# Side-chain swaps in a minibinder against a DUF4143 protein

The target is a DUF4143 domain-containing protein from Mobiluncus mulieris.

Target sequence: MLLRDALLGHRASNTGHDLENMVFLELLRREYQVSSAETPKGEIDFYAQRGEETRYIQVALSALEPDTLTRELRSFQALPTGSNCVLITMDRLLLDTGAIPQLNAAEFLAGAELPF

Starting binder: MSDFEENPKRFEKALKNLIKSVEEDDSEAIDGLDLFIAYLIFLKRYAKSPEELEEFIEKLGDNYYDIVELIAKERGEDPEEIIKEIDKVLAKV

The two are predicted to dock like this:
């Protein structure tokens, strides 16, 4: 019997939700005020404010699949021109995000600054 | 509110999520080392008490090398090089 079978059981896990929680806690640690944002084109995981800084942040475990990437970016389309948007994922590959910056989640959690 | 803040077994659940994700990821999109590092940073920064941190360190000790071996196999690297990389990142956190 494999050690992992004894510890984990056989149920599905929600690593994407864990990642969202880790990003939320890191934003709080950096002293951002954090809320979610709802738009006509979908929900955005985090709206982060610190002084005059604002960021709209989408978090996904991976957005390599084109349909997933499209879905993650769609909510940003409803925002005013000039809104500071960031996509945070565990991907190391550069995704086709257009003008929206992509940030690796492990690098963010280790201290990398948000763009803008 | 974070599930991590309200779940009394949050680190055990996080470890289970981590192991499952490393086992299931056979793509180039997600580096298992990055995922393991994210969980380790979380543990280092956000344990609610010394007791909670000690409990997870004990459980991690039972699984640490197994997780490192899985990551090393995925990357085609020596497990000792994976451990060195982890230590280097965590020293900065």
């Amino acid at each position: 019997m494999l050690l992992r079978d004894a510890l984990l059981g056989h149920r599905a896990s929600n690593t994407g939700h864990d990642l969202e929680n880790m990003v939320f806690l890191e934003l709080l640690r950096r002293e951002y005020q954090v809320s979610s944002a709802e738009t006509p084109k979908g929900e955005i995981d985090f709206y982060a404010q610190r002084g005059e800084e604002t960021r709209y942040i989408q978090v996904a475990l991976s957005a390599l699949e084109p349909d997933t990437l499209t879905r993650e970016l769609r909510s940003f389309q409803a925002l005013p021109t000039g809104s500071n948007c960031v996509l945070i994922t565990m991907d190391r590959l550069l995704l086709d995000t257009g003008a929206i910056p992509q940030l690796n989640a492990a690098e963010f959690l280790a201290g990398a600054e948000l763009p803008f | 509110m974070s599930d991590f803040e309200e779940n009394p077994k949050r680190f055990e659940k996080a470890l289970k999520n981590l192991i499952k994700s490393v086992e299931e990821d056979d793509s180039e999109a997600i580096d298992g080392l990055d995922l393991f590092i994210a969980y380790l940073i979380f543990l280092k920064r956000y344990a609610k008490s010394p007791e909670e941190l000690e409990e997870f360190i004990e459980k991690l000790g039972d699984n640490y090398y197994d997780i490192v071996e899985l990551i090393a196999k995925e990357r085609g690297e020596d497990p000792e090089e994976i451990i060195k990389e982890i230590d280097k990142v965590l020293a900065k956190v």

All structures here are predictions, and every binding outcome is computed from them rather than measured.

## Mutant 1: Y39L

Problem: How does Y39L, in binder helix 2, compare with the start?

Solution: It is less likely to bind, by the model. Tyrosine hydrogen-bonds to target D18 and rests against D18 and M22. The mutant has no reliable placement, perhaps because leucine cannot make that bond.

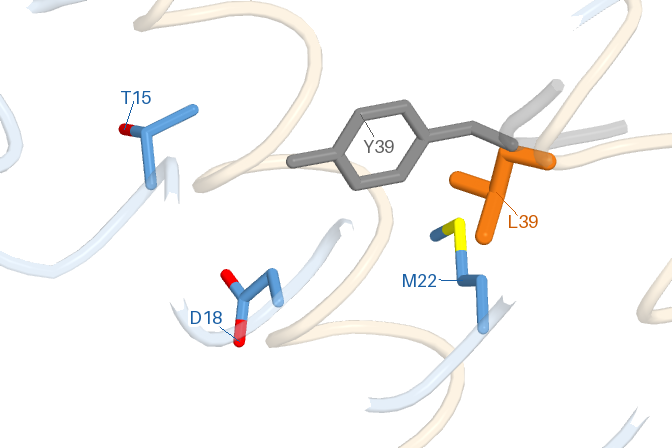
Y39L near target T15, D18 and M22, with the old side chain gray, the new one orange and target residues blue. Throughout, dashed lines are the polar contacts of just the one model drawn; only those that persist from model to model count as bonds in the text.

## Mutant 2: S2P

Problem: What does S2P do in the binder's opening loop?

Solution: It is predicted to impair binding. Serine has no stable target contact, so contacts do not explain why the mutant's docking becomes uncertain.

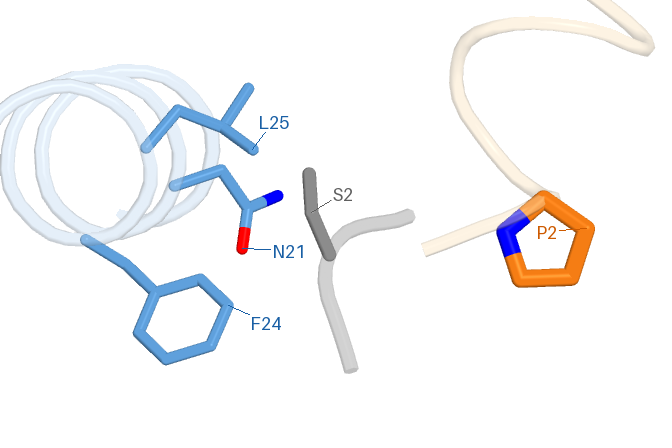
S2P overlaid on the earlier pose, near target N21, F24 and L25.

## Mutant 3: R45F

Problem: How does R45F fare in binder helix 2?

Solution: The model makes binding less likely and finds no convincing pose. Arginine forms a salt bridge with target E26, lies against R29 and hydrogen-bonds to the L109 backbone. Losing those polar links probably outweighs relieving repulsion from R29.

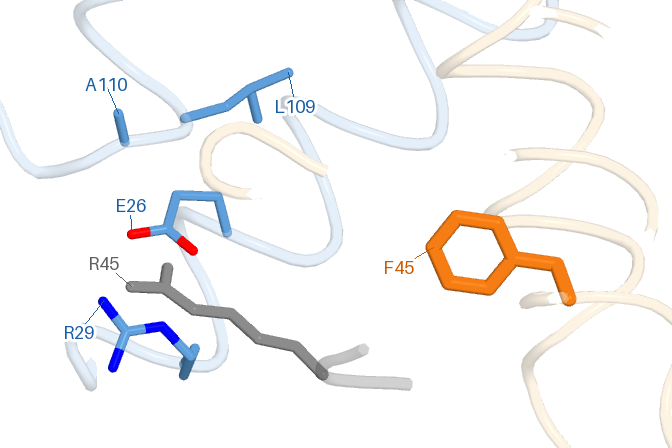
R45F overlaid on the earlier pose, near target E26, R29 and L109.

## Mutant 4: D3A

Problem: What follows from D3A, near the binder's N-terminus?

Solution: Predicted binding is impaired. The mutant cannot be placed reliably, although aspartate has no lasting target contact to lose.

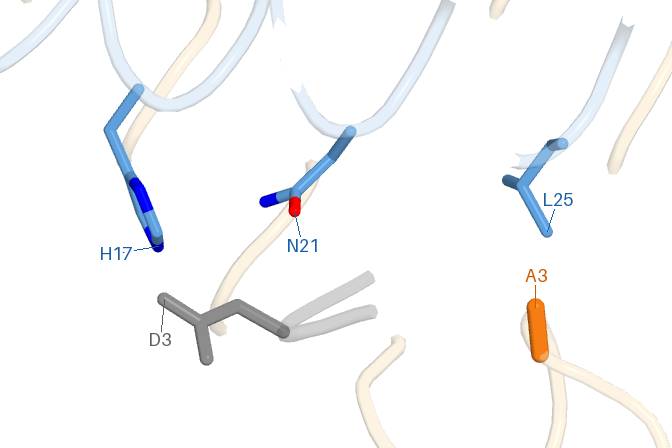
D3A overlaid on the earlier pose, near target H17, N21 and L25.

## Mutant 5: I30L

Problem: What is the effect of the binder loop swap I30L?

Solution: Binding is less likely, by the model, and the pose is uncertain. Isoleucine nestles against target L61, S62 and M90. Leucine is equally large but branches differently, which may spoil the fit.

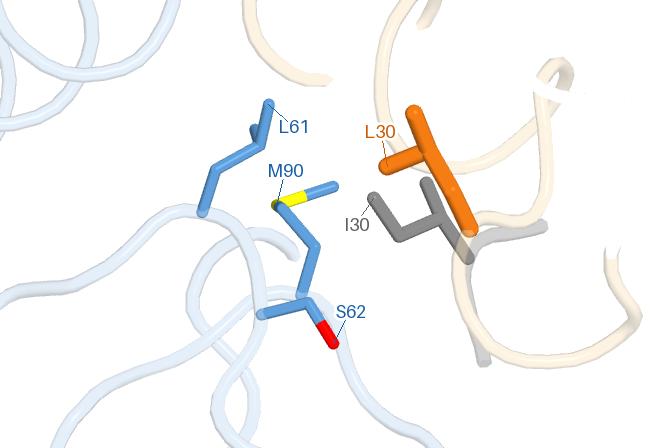
I30L near target L61, S62 and M90.

## Mutant 6: D34E

Problem: How does D34E, in binder helix 2, perform?

Solution: The swap is predicted to impair binding, leaving no dependable pose. Aspartate forms a salt bridge with target R92 and touches A106. Glutamate keeps the charge, but its extra carbon may misplace it.

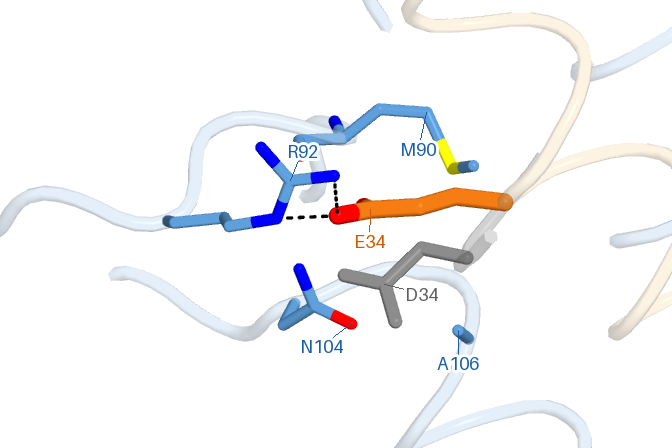
D34E near target M90, R92 and A106.

## Mutant 7: I19W

Problem: What happens with I19W in binder helix 1?

Solution: This mutant is less likely to bind, by the model. Isoleucine makes no consistent target contact, so the uncertain docking with tryptophan has no clear interface explanation.

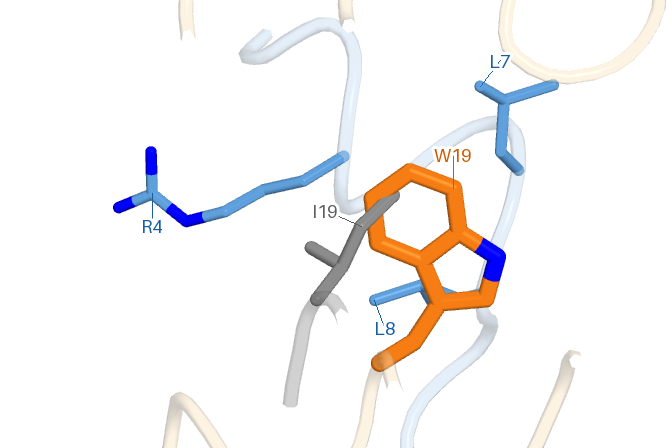
I19W overlaid on the earlier pose, near target R4, L7 and L8.

## Mutant 8: I41V

Problem: How does I41V, in binder helix 2, affect the design?

Solution: It impairs predicted binding, and the placement becomes doubtful. Isoleucine sits against target L109 and A110, a nonpolar patch that the smaller valine may cover less well.

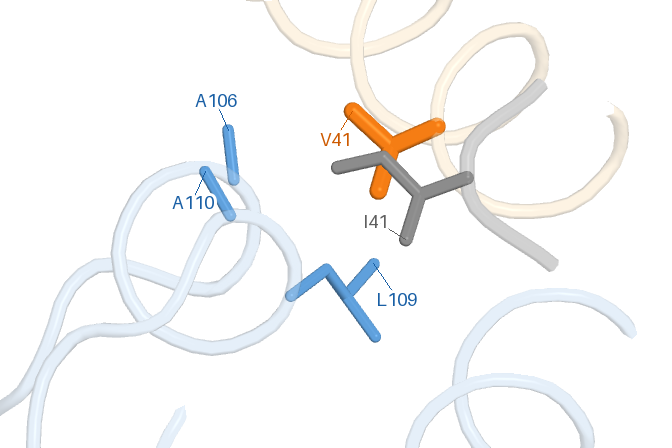
I41V near target A106, L109 and A110.

## Mutant 9: N17A

Problem: What does N17A do in binder helix 1?

Solution: By the model, binding becomes less likely, with no trustworthy pose. Asparagine touches target S13 and hydrogen-bonds to D18, which alanine's side chain cannot do. Since even swaps without target contacts unsettle it, the starting pose may simply be fragile.

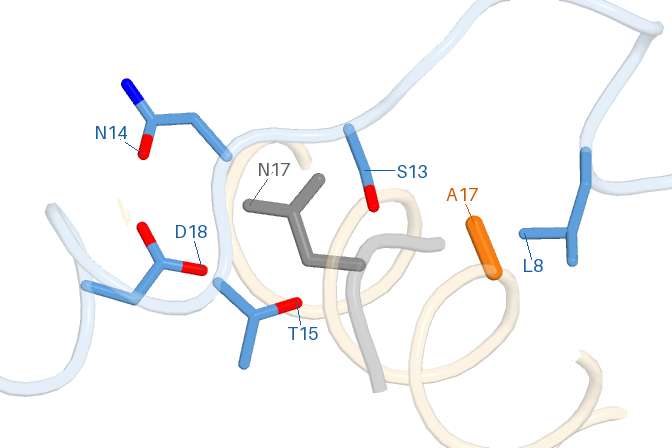
N17A overlaid on the earlier pose, near target S13, N14 and D18.

## Mutant 10: A14M

Problem: How does A14M, in binder helix 1, compare with the start?

Solution: It is predicted to improve binding greatly and becomes the best design so far. Alanine has no steady contact, whereas methionine reaches target D18 and M22, plausibly filling a gap. The binder shifts: its N17 gains target N14, while its D34 leaves A106 and its L35 loses packing against M90.

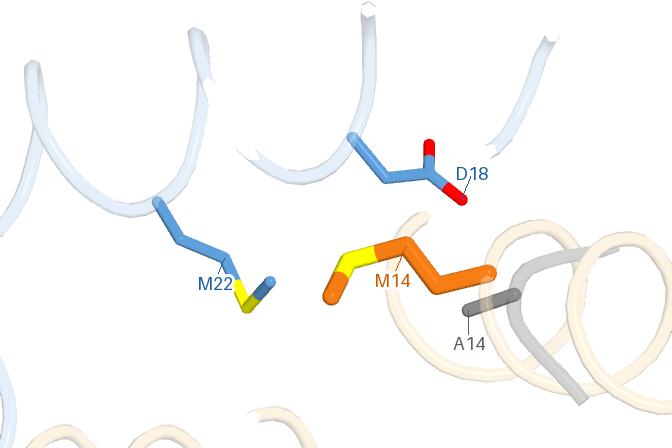
A14M near target D18 and M22.

## Mutant 11: Y46M

Problem: What comes of adding Y46M, in binder helix 2, to A14M?

Solution: The mutant is more likely to bind, by the model, and the swap is kept. Tyrosine touches target L25 and R29, while methionine here holds only R29. A flexible chain may fit more easily, but the contacts do not explain the gain.

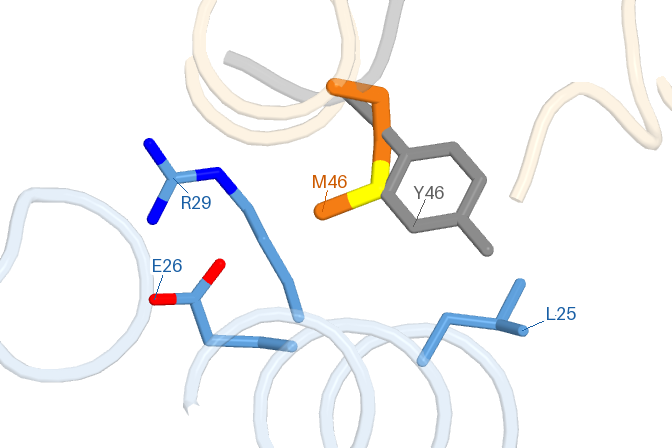
Y46M near target L25, E26 and R29.

## Mutant 12: N17D

Problem: How does N17D, in binder helix 1, fare on A14M/Y46M?

Solution: Predicted binding is severely impaired. Asparagine touches target N14 and hydrogen-bonds to D18; aspartate keeps neither contact. The pose moves, and binder Y39 also loses D18. Repulsion between the aspartates may contribute in this background.

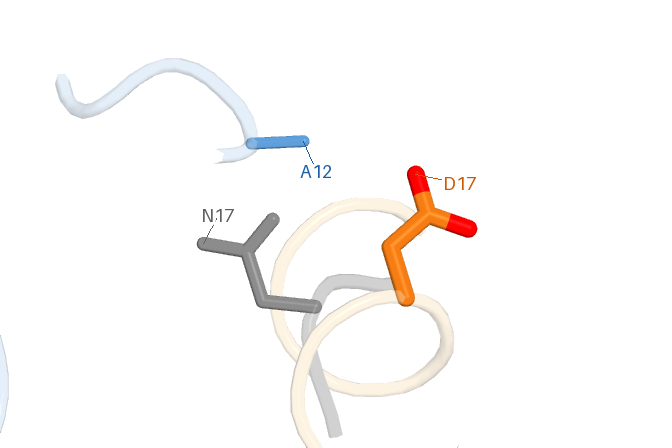
N17D near target A12, with the old binder overlaid on the new pose.

## Mutant 13: R45W

Problem: What does R45W, in binder helix 2, do to A14M/Y46M?

Solution: It is far less likely to bind, by the model. Tryptophan still touches target R29 but, like phenylalanine, cannot form the seemingly important E26 salt bridge. The binder shifts, gaining contacts with target T15, A106 and M90, while binder M14, A38 and M46 lose M22, M90 and R29, respectively.

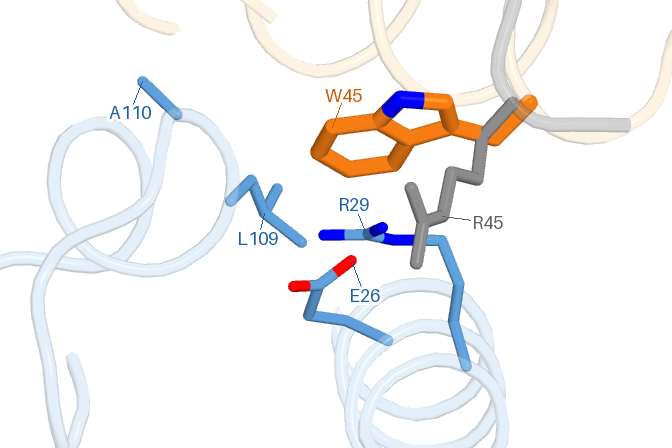
R45W near target E26, R29 and L109, with the old binder overlaid on the new pose.

## Mutant 14: M14L

Problem: How does binder M14L compare with the best design so far?

Solution: It is predicted to impair binding sharply, despite a new hydrogen bond from binder S21 to target T15. Leucine retains target D18 but loses M22. Of alanine, leucine and methionine, only methionine reaches M22, suggesting that length matters.

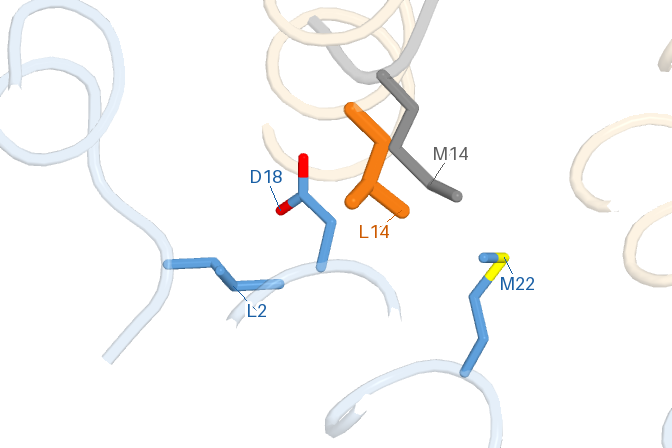
M14L near target L2, D18 and M22.

## Mutant 15: R10L

Problem: What is the effect of R10L, in binder helix 1, on A14M/Y46M?

Solution: It is predicted to improve binding and is carried forward. Arginine has no stable contact, and leucine only grazes target L25. Binder F4 now meets target F24, while binder Y39 releases D18 and M22. Removing a charge beside this nonpolar patch may help.

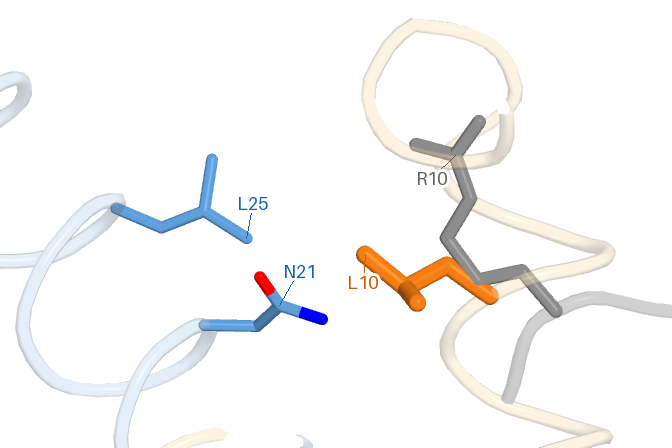
R10L near target N21 and L25.

## Mutant 16: N17D

Problem: How does binder N17D fare on R10L/A14M/Y46M?

Solution: It is about as likely to bind, by the model, and is not kept. Aspartate stays against target N14 and D18, trading the hydrogen bond for a like-charge pairing. Binder K13 gains a salt bridge to D18, possibly compensating. A swap's cost evidently depends on its background.

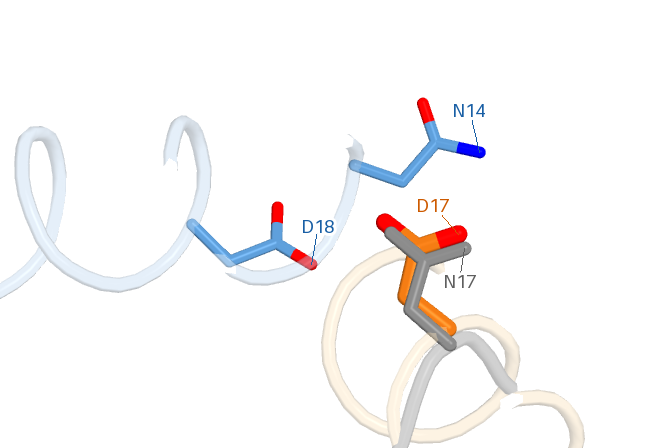
N17D near target N14 and D18.

## Mutant 17: L35F

Problem: What does L35F, in binder helix 2, do to the best design so far?

Solution: The model rates it less likely to bind. Leucine only brushes target L61 and M90, whereas phenylalanine presses against T15, M22 and L61. Binder Y39 regains target M22, but binder I30 loses S62. The ring may crowd its neighbors, so added contact need not help.

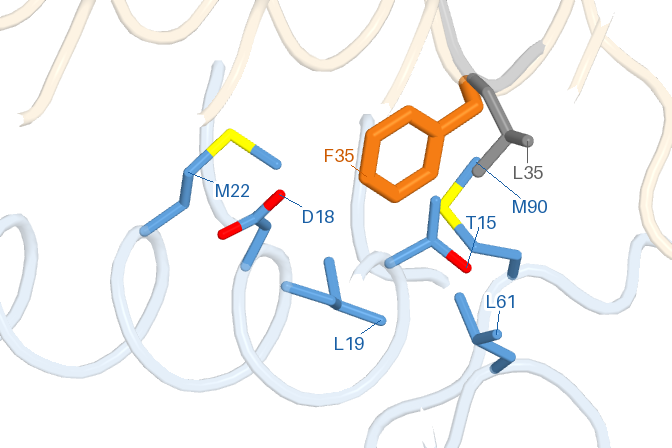
L35F near target T15, M22, L61 and M90.

## Mutant 18: S27F

Problem: How does the binder loop swap S27F fare on R10L/A14M/Y46M?

Solution: It is predicted to impair binding greatly. Neither side chain holds a target contact, yet binder F4, I30 and R45 lose packing against target F24, S62 and R29, respectively. The effect appears indirect, perhaps through loop shape.

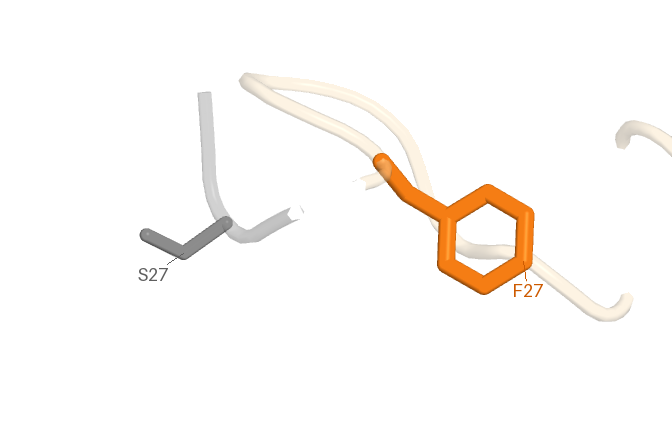
S27F with the old binder overlaid on the new pose and no target residue close enough to draw.

## What the target wants

The best design overall is R10L/A14M/Y46M, which the model places confidently and rates far more likely to bind than the start.

Final binder: MSDFEENPKLFEKMLKNLIKSVEEDDSEAIDGLDLFIAYLIFLKRMAKSPEELEEFIEKLGDNYYDIVELIAKERGEDPEEIIKEIDKVLAKV

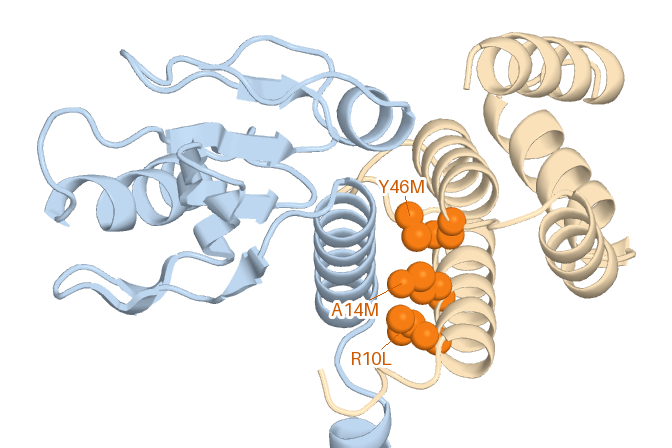
The final complex, with the target pale blue, the binder pale orange and the changed side chains as orange spheres.

The predictions favor a long, flexible nonpolar side chain at binder position 14, with methionine spanning target D18, N21 and M22. They also prefer leucine to arginine at binder 10, and methionine to tyrosine at binder 46, which touches both target L25 and R29 in the final model.

Other nonpolar contacts appear to carry much of the interface. Binder I30 covers target L61, S62 and M90, and binder I41 covers L109 and A110; both fare best as isoleucine in the starting background. Binder F4 meets target F24, L25 and L28, and binder F42 meets M22, L25 and L109, though neither is tested by a swap.

For polar partners, the model favors binder D34 opposite target R92, binder R45 opposite E26 and the L109 backbone, and a neutral hydrogen-bond donor, binder N17, opposite D18.

The predictions argue against aromatic rings at binder positions 27, 35 and 45, shorter side chains at 14 and 41, and glutamate at 34. Aspartate at 17 is at best neutral for predicted binding. Even conservative swaps and positions without target contacts deserve care.